# Editing a nanobody against Hydra TNF receptor-associated factor 6-A-like

The target is TNF receptor-associated factor 6-A-like from Hydra vulgaris.

Target sequence, possibly a single domain: MESSDLEKYGGYNAQFLHELLDDYECPVCSMALREPVLTLCGHRLCFSCSEEIKKRNYGVLVCPLDKTILNSEKVFPDKFTERAILQLKVKCDNFLKSCQWTGELKTIN

Starting nanobody, numbered sequentially rather than by an antibody scheme: DVQLVESGGGLVQPGGSLRLSCAASESVLSLLALAWYRQGPGEQRELVAVINLGGITRYADSVKGRFTISRDNAKNMVYLLMSNLRPEDTAVYYCNRRRHDPWGQGTQVTVSS

Computed backbone of the complex, before any changes:
């Protein structure tokens, strides 16, 4: 059984209408960035994924792509990317079978 | 500079099984989603399977139910267990971080009678 911790972090696991741009995918969870943060070394992570890295690494955030040690002054909320991702078009989970709805990511519970 | 090295390919008959291995040069790779890709003769490289930090897996439709991706973070290893292999699974298989690193040498899998 999966633990409830797996449900509490990570990006959006949605079926996007068009291929997700590389810059919108979190390298930790492999999903669309949720509450993205931008690191000073130029990488994006979901906020919750950055917190999980700290948890697994004794309170120290390290960029998993280049090993840069990141304190709070080197990590920034990325509201521009957040808004762009929330406007991406997604399909319902049962698309093609029983549901043909599409809409923006921000409209899905 | 983190490196991923593929191994475990070979010649196998249709219906056979094979396990591919991907060795990570550093433990920091355990913090990343890792993926297997493949490229058949004259084909574009395609995503085969992904495993993320939380252990959630995703598979290409063509391999669902036959292939299993797994990871062993203590050994810095990712595996692809391939079962019920078909001739169309013939390809060079690559392990990589989702679209972020240069491709390695890969490991050749050939499914032929």

All structures and effects on binding are computed predictions, not measurements.

## Step 1: V28->S

The edit V28->S, in the binder's CDR1, is expected to hurt. Valine lies against target P64 and K67, whereas serine only grazes K67, and binder N52 loses its hydrogen bond to the backbone of target C29. A small polar side chain is probably a poor match for the proline ring and the lysine's hydrocarbon stem. The starting design remains the parent sequence.

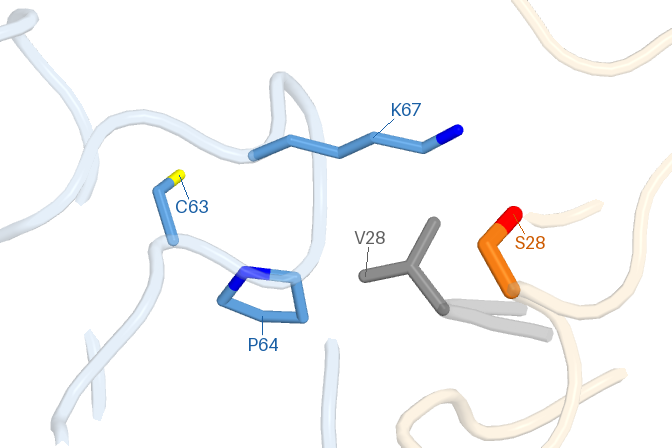
V28->S beside target C63, P64 and K67, with the old side chain gray, the new one orange and target residues blue. In every panel, a dashed line is a polar contact in that particular model; the text goes by what most predictions agree on, which may be fewer bonds.

## Step 2: A33->L

A33->L, also in CDR1, is predicted to be severely damaging. Alanine forms backbone-to-backbone hydrogen bonds with target P27 and V28 and rests against target S30. The leucine variant cannot be placed reliably on the target. The two backbones may lie too close here to admit a larger side chain.

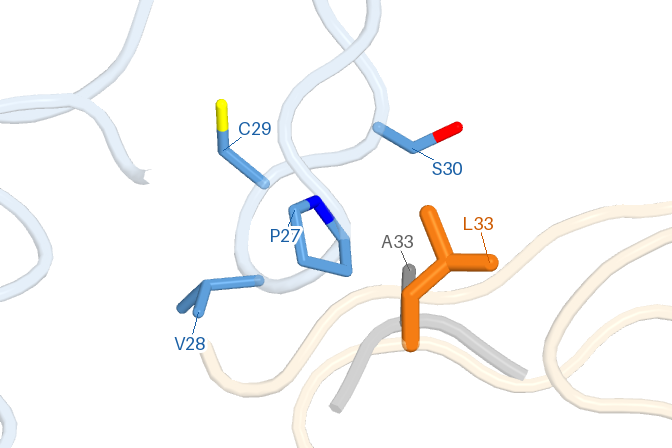
A33->L, overlaid on the pose of the parent sequence, with target P27, V28, C29 and S30.

## Step 3: L32->F/L53->Y

The variant with L32->F/L53->Y, in CDR1 and CDR2 respectively, is expected to be a weaker binder. Binder L32 contacts target P27, P64 and L65, while phenylalanine meets target V28 and P64. Binder L53 touches target V28 and R56 and shares a backbone hydrogen bond with that valine. Tyrosine gives up the bond and lies against target Y9, V28, C49 and E52.

The nanobody shifts, gaining contacts that include a hydrogen bond from its S30 to target R56. However, binder E26 loses its salt bridge to target K67, and binder V28 leaves target P64 and K67. These losses may outweigh the gains, though this step cannot separate the two edits.

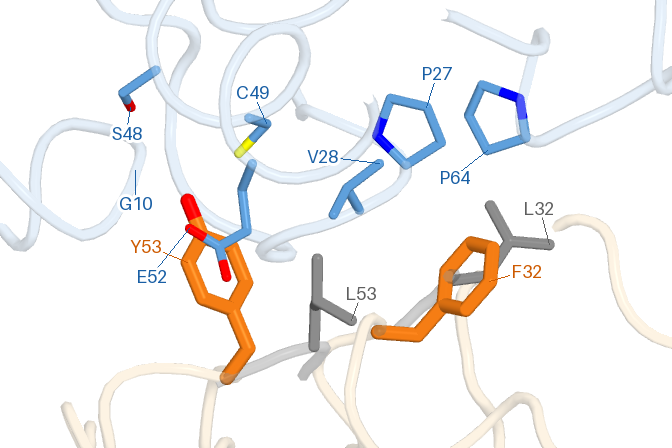
L32->F/L53->Y among target P27, V28, C49, E52 and P64.

## Step 4: L32->F

On its own, L32->F is expected to hurt badly. Leucine fits among target P27, P64 and L65, but phenylalanine yields no dependable binding arrangement. Both side chains are hydrophobic, so the likely difficulty is the size and flat shape of the ring.

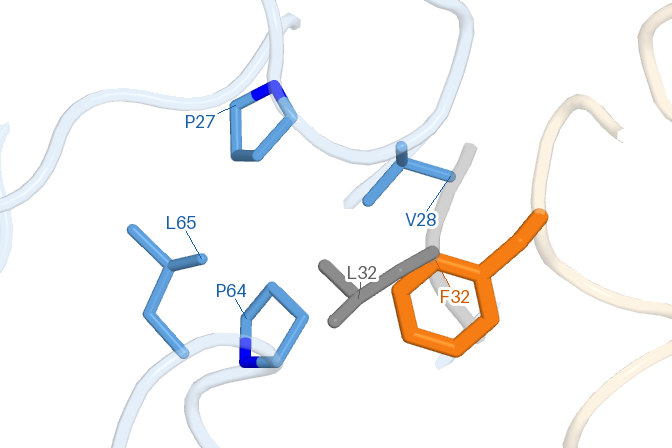
L32->F with target P27, V28, P64 and L65.

## Step 5: G54->K/R98->Q

G54->K/R98->Q is predicted to be tolerated, with no clear benefit. In CDR2, glycine only brushes target Y9, whereas lysine lies against it and forms a salt bridge with target E52. Neighbouring binder L53 gains contact with target E52 and a backbone hydrogen bond to target R56.

In CDR3, arginine's salt bridge to target E25 and hydrogen bond to target S30 give way to a glutamine hydrogen bond with target E25. A gain in one loop may offset a loss in the other, and neither edit is kept.

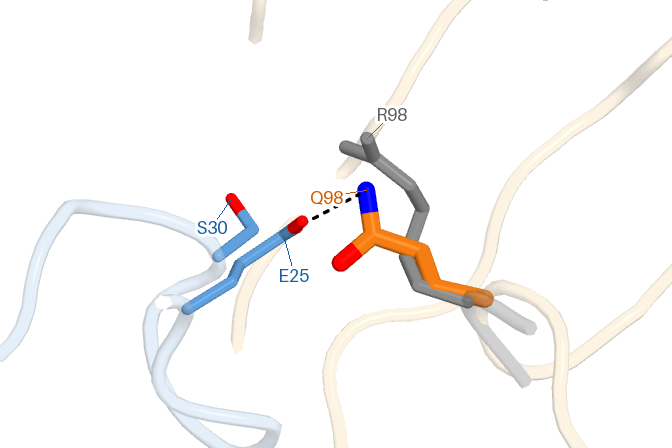
R98->Q next to target E25 and S30.

## Step 6: V28->I/D101->G

With V28->I/D101->G, the nanobody is expected to be a stronger binder, and it becomes the parent sequence. Isoleucine keeps valine's contacts with target P64 and K67, and its extra carbon may cover them more fully. Binder position 101, in CDR3, makes no persistent target contact before or after, although glycine could alter the loop's flexibility.

Binder L53 again gains its interactions with target E52 and R56, but these also appear in step 5 without a net benefit. The improvement cannot be assigned to either edit alone.

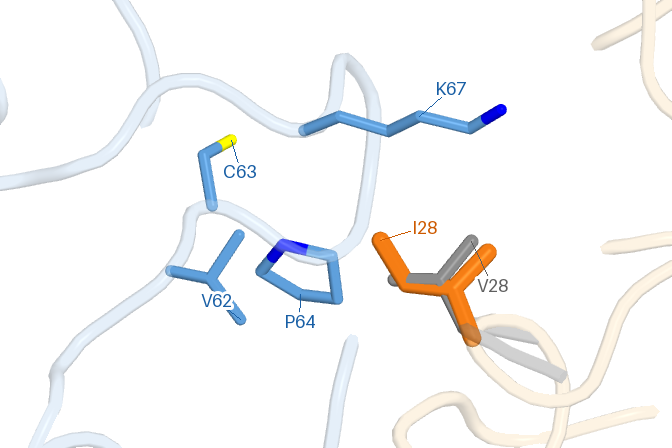
V28->I with target V62, C63, P64 and K67.

## Step 7: A33->P

A much weaker binder is expected from A33->P. Alanine pairs its backbone with target P27 and V28, while the proline variant has no reliable placement. Proline lacks an amide hydrogen and restricts the main chain, either of which could disrupt that pairing.

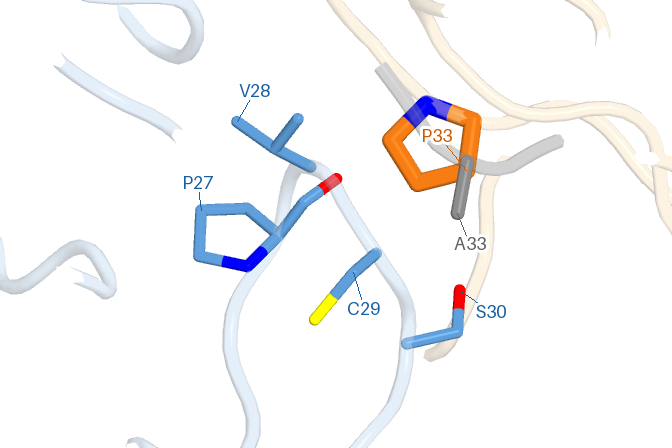
A33->P near target P27, V28, C29 and S30.

## Step 8: I56->S

The CDR2 edit I56->S is predicted to be neutral and is not carried forward. Isoleucine touches target M31, and serine has no lasting contact with the target. This hydrophobic contact therefore seems to contribute little.

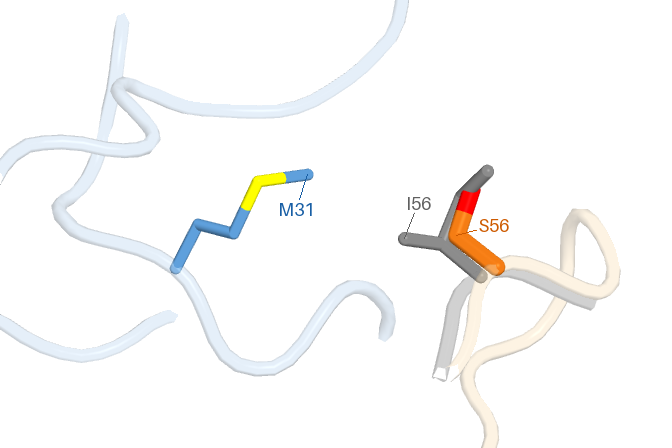
I56->S beside target M31.

## Step 9: L32->F/L53->E

L32->F/L53->E is predicted to be highly damaging. Phenylalanine again trades target P27 and L65 for target V28 while retaining P64. Glutamate only skims target Y9, losing leucine's packing with target V28, E52 and R56 along with its backbone hydrogen bonds. The nanobody moves much as in step 3, separating binder E26 and I28 from the target P64/K67 patch. Repulsion between the new glutamate and target E52 may add to the cost.

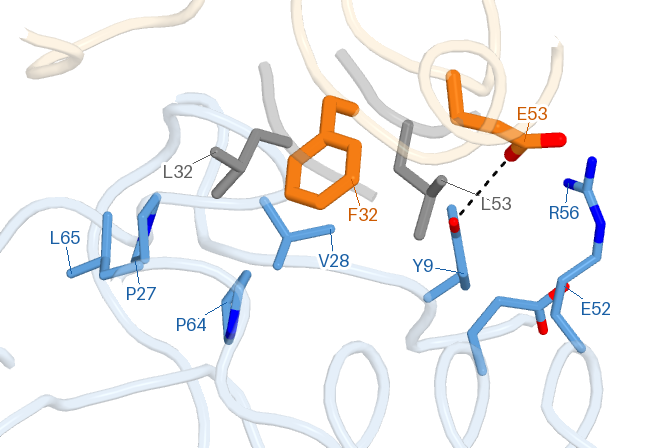
L32->F/L53->E with target Y9, P27, V28, E52, R56, P64 and L65.

## Step 10: L53->Y/G54->Q

The adjacent CDR2 edits L53->Y/G54->Q are expected to hurt greatly. Tyrosine still meets target V28, E52 and R56, but without leucine's backbone hydrogen bonds. Glutamine reaches target L6, and the backbone hydrogen bond that glycine makes to target Y9 in this parent sequence disappears.

Binder L31 and H100 gain contact with target I53 and L65 respectively, while binder I28 leaves target P64 and K67. The new packing apparently cannot replace what is lost, and neither edit can be singled out.

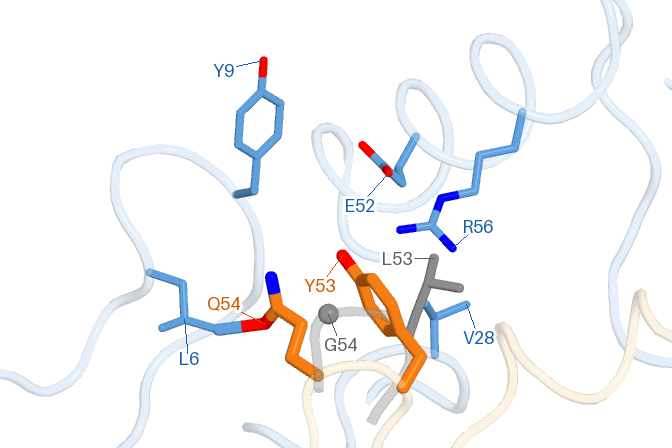
L53->Y/G54->Q among target L6, Y9, V28, E52 and R56.

## Step 11: L32->F

Applied to the parent sequence that carries I28 and G101, L32->F is expected to give a weaker binder. The ring contacts target V28 and P64 in place of leucine's P27, P64 and L65, and the nanobody shifts. Binder S30 and L31 find new partners, but binder E26 and I28 lose their hold on the target P64/K67 patch. Since phenylalanine alone produces this displacement, it probably also drives the shifts in steps 3 and 9.

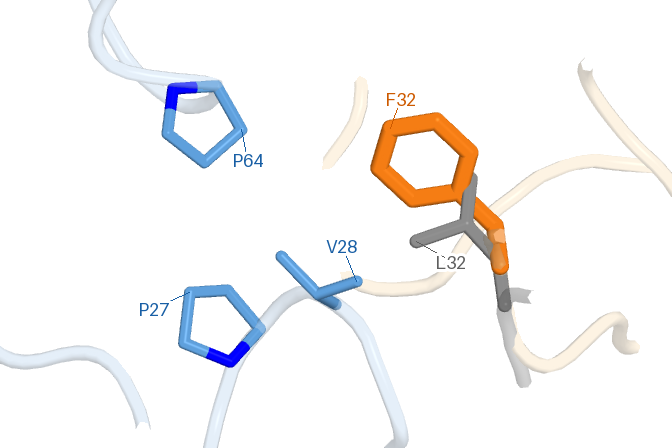
L32->F with target P27, V28 and P64, the earlier binder overlaid on the new pose.

## Step 12: L53->M

L53->M is predicted to be advantageous and enters the parent sequence. Methionine preserves leucine's packing against target V28, E52 and R56, as well as the backbone hydrogen bonds to target V28 and R56. It also reaches target Y9, and binder L31 gains contact with target I53. A flexible, unbranched chain seems able to extend across this surface without disturbing the backbone.

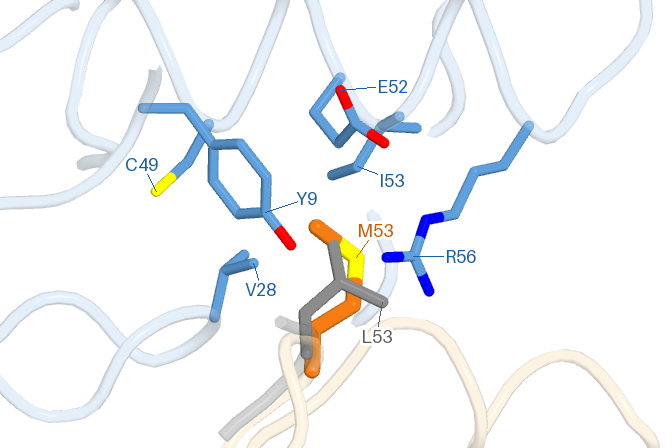
L53->M surrounded by target Y9, V28, C49, E52, I53 and R56.

## Step 13: R98->L

R98->L is expected neither to help nor to hurt, so arginine stays. Its salt bridge to target E25 and hydrogen bond to target S30 are replaced by leucine packing against the same residues. Binder R58 exchanges a hydrogen bond to target S30 for a salt bridge with target E25, and binder I28 picks up target V62. The second arginine may compensate by taking over the charge pairing.

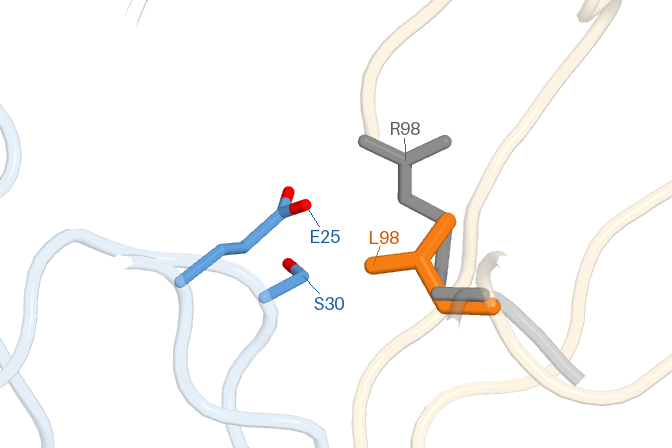
R98->L beside target E25 and S30.

## Step 14: A33->I/I56->R

The A33->I/I56->R variant is expected to be a far weaker binder. In the parent sequence, A33 bonds to the backbone of target P27 and V28, and I56 only grazes target M31. The variant gives no trustworthy complex from which to read contacts. Steps 2, 7 and 8 make position 33 the likelier cause, but the arginine is not tested separately.

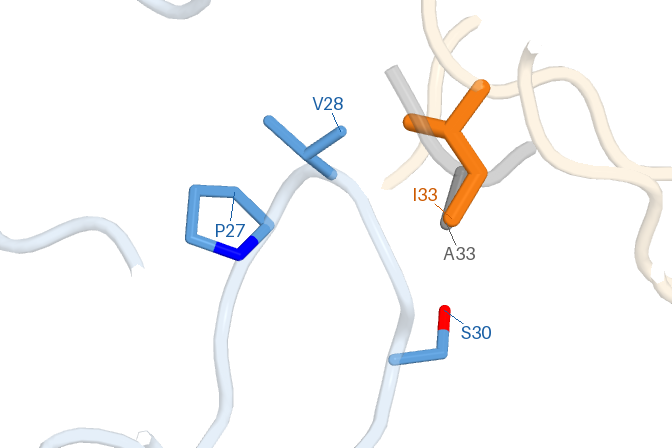
A33->I with target P27, V28 and S30.

## Step 15: M53->F

M53->F is predicted to be very damaging. Phenylalanine keeps methionine's contacts with target Y9 and V28, including the backbone pairing, but loses those with target E52 and R56. Binder R97 gains a hydrogen bond to the backbone of target L65, while binder R98 loses one to target S30. A rigid ring probably cannot follow the target helix around E52 and R56 as methionine does.

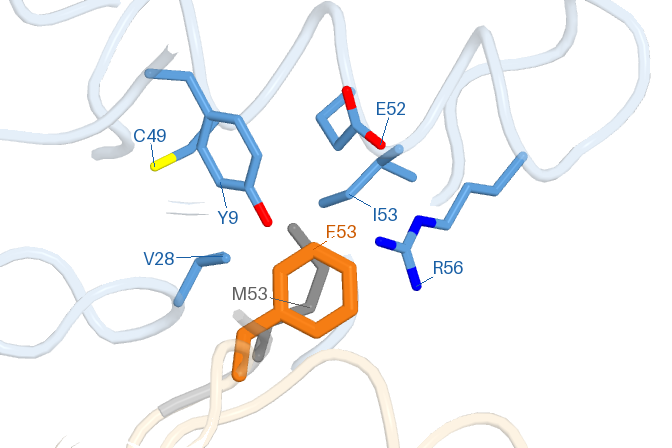
M53->F among target Y9, V28, C49, E52, I53 and R56.

## Step 16: G54->Y

G54->Y is expected to help, and the variant becomes the parent sequence. Glycine makes only glancing contact with target Y9 and R56, whereas tyrosine settles against target Y9, C29, C49 and E52. Binder M53 gives up its own contact with target Y9. The ring appears to fill space that glycine leaves empty, among aromatic and sulfur-containing neighbours that suit it.

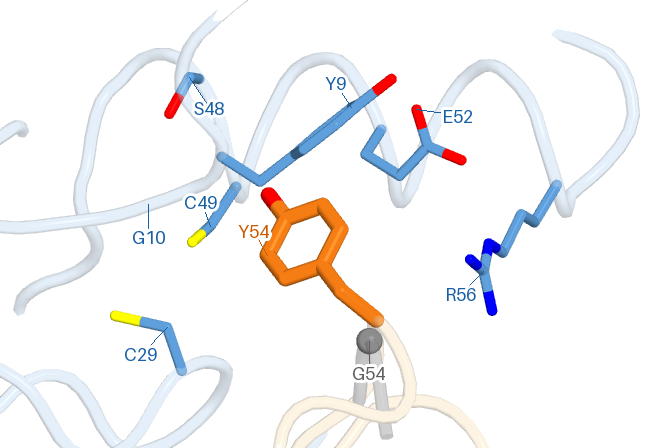
G54->Y with target Y9, C29, C49, E52 and R56.

## Step 17: Y54->F

Y54->F is predicted to be tolerated without a gain, and tyrosine is retained. Phenylalanine makes the same contacts with target Y9, C29, C49 and E52. This suggests that the ring provides the benefit and the hydroxyl adds little.

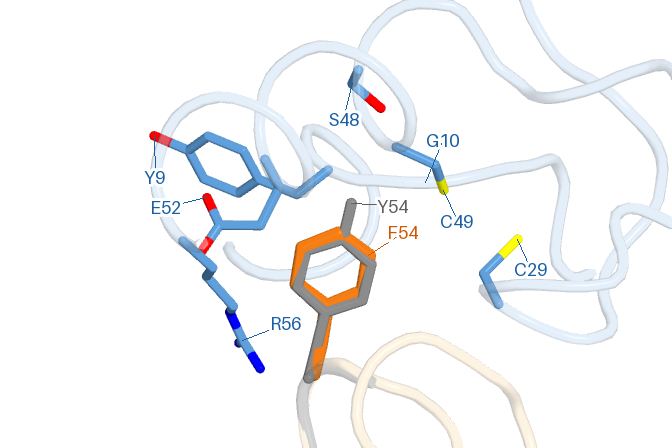
Y54->F beside target Y9, C29, C49, E52 and R56.

## Final design

The best design is the step 16 variant, which carries V28->I/L53->M/G54->Y/D101->G. It is expected to be a much stronger binder than the starting nanobody, and its interface is predicted with confidence.

Final sequence: DVQLVESGGGLVQPGGSLRLSCAASESILSLLALAWYRQGPGEQRELVAVINMYGITRYADSVKGRFTISRDNAKNMVYLLMSNLRPEDTAVYYCNRRRHGPWGQGTQVTVSS

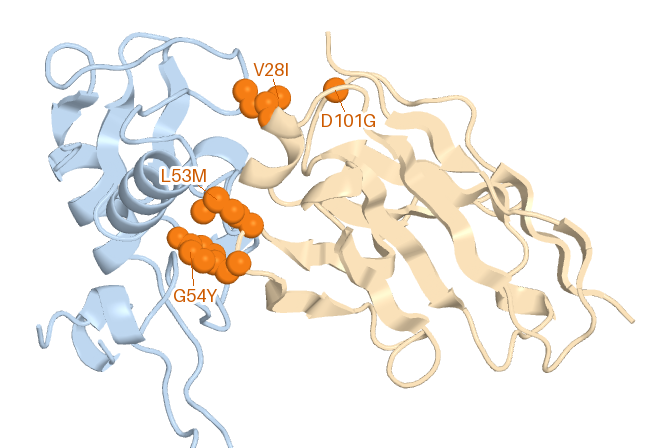
The whole final complex, with the target pale blue, the binder pale orange and side chains that differ from the start as orange spheres.

## What the target wants from a binder

The predictions favor close backbone pairing with target P27 and V28 through binder positions 33 and 53, flanked by hydrophobic packing. In CDR1, they favor alanine at 33, leucine at 32 against target P27, P64 and L65, and an aliphatic residue at 28 against target P64 and K67. Isoleucine at 28 is supported only in combination with glycine at 101. In CDR2, they favor flexible methionine at 53 and an aromatic ring at 54.

Around this core, the model pairs binder E26 with target K67, binder R98 with target E25, and binder R99 with target D22 and E25. Binder N52 and R58 hydrogen-bond to target C29 and S30. Of these polar positions only 98 is varied, and it accepts leucine. Binder position 56 likewise accepts serine.

The predictions argue against bulky residues or proline at binder position 33, phenylalanine at 32 or 53, and serine at 28. Tyrosine and glutamate at 53 also fare poorly, though only tested alongside other edits. Added bulk appears most useful where it fills open space and leaves the backbone hydrogen bonds intact.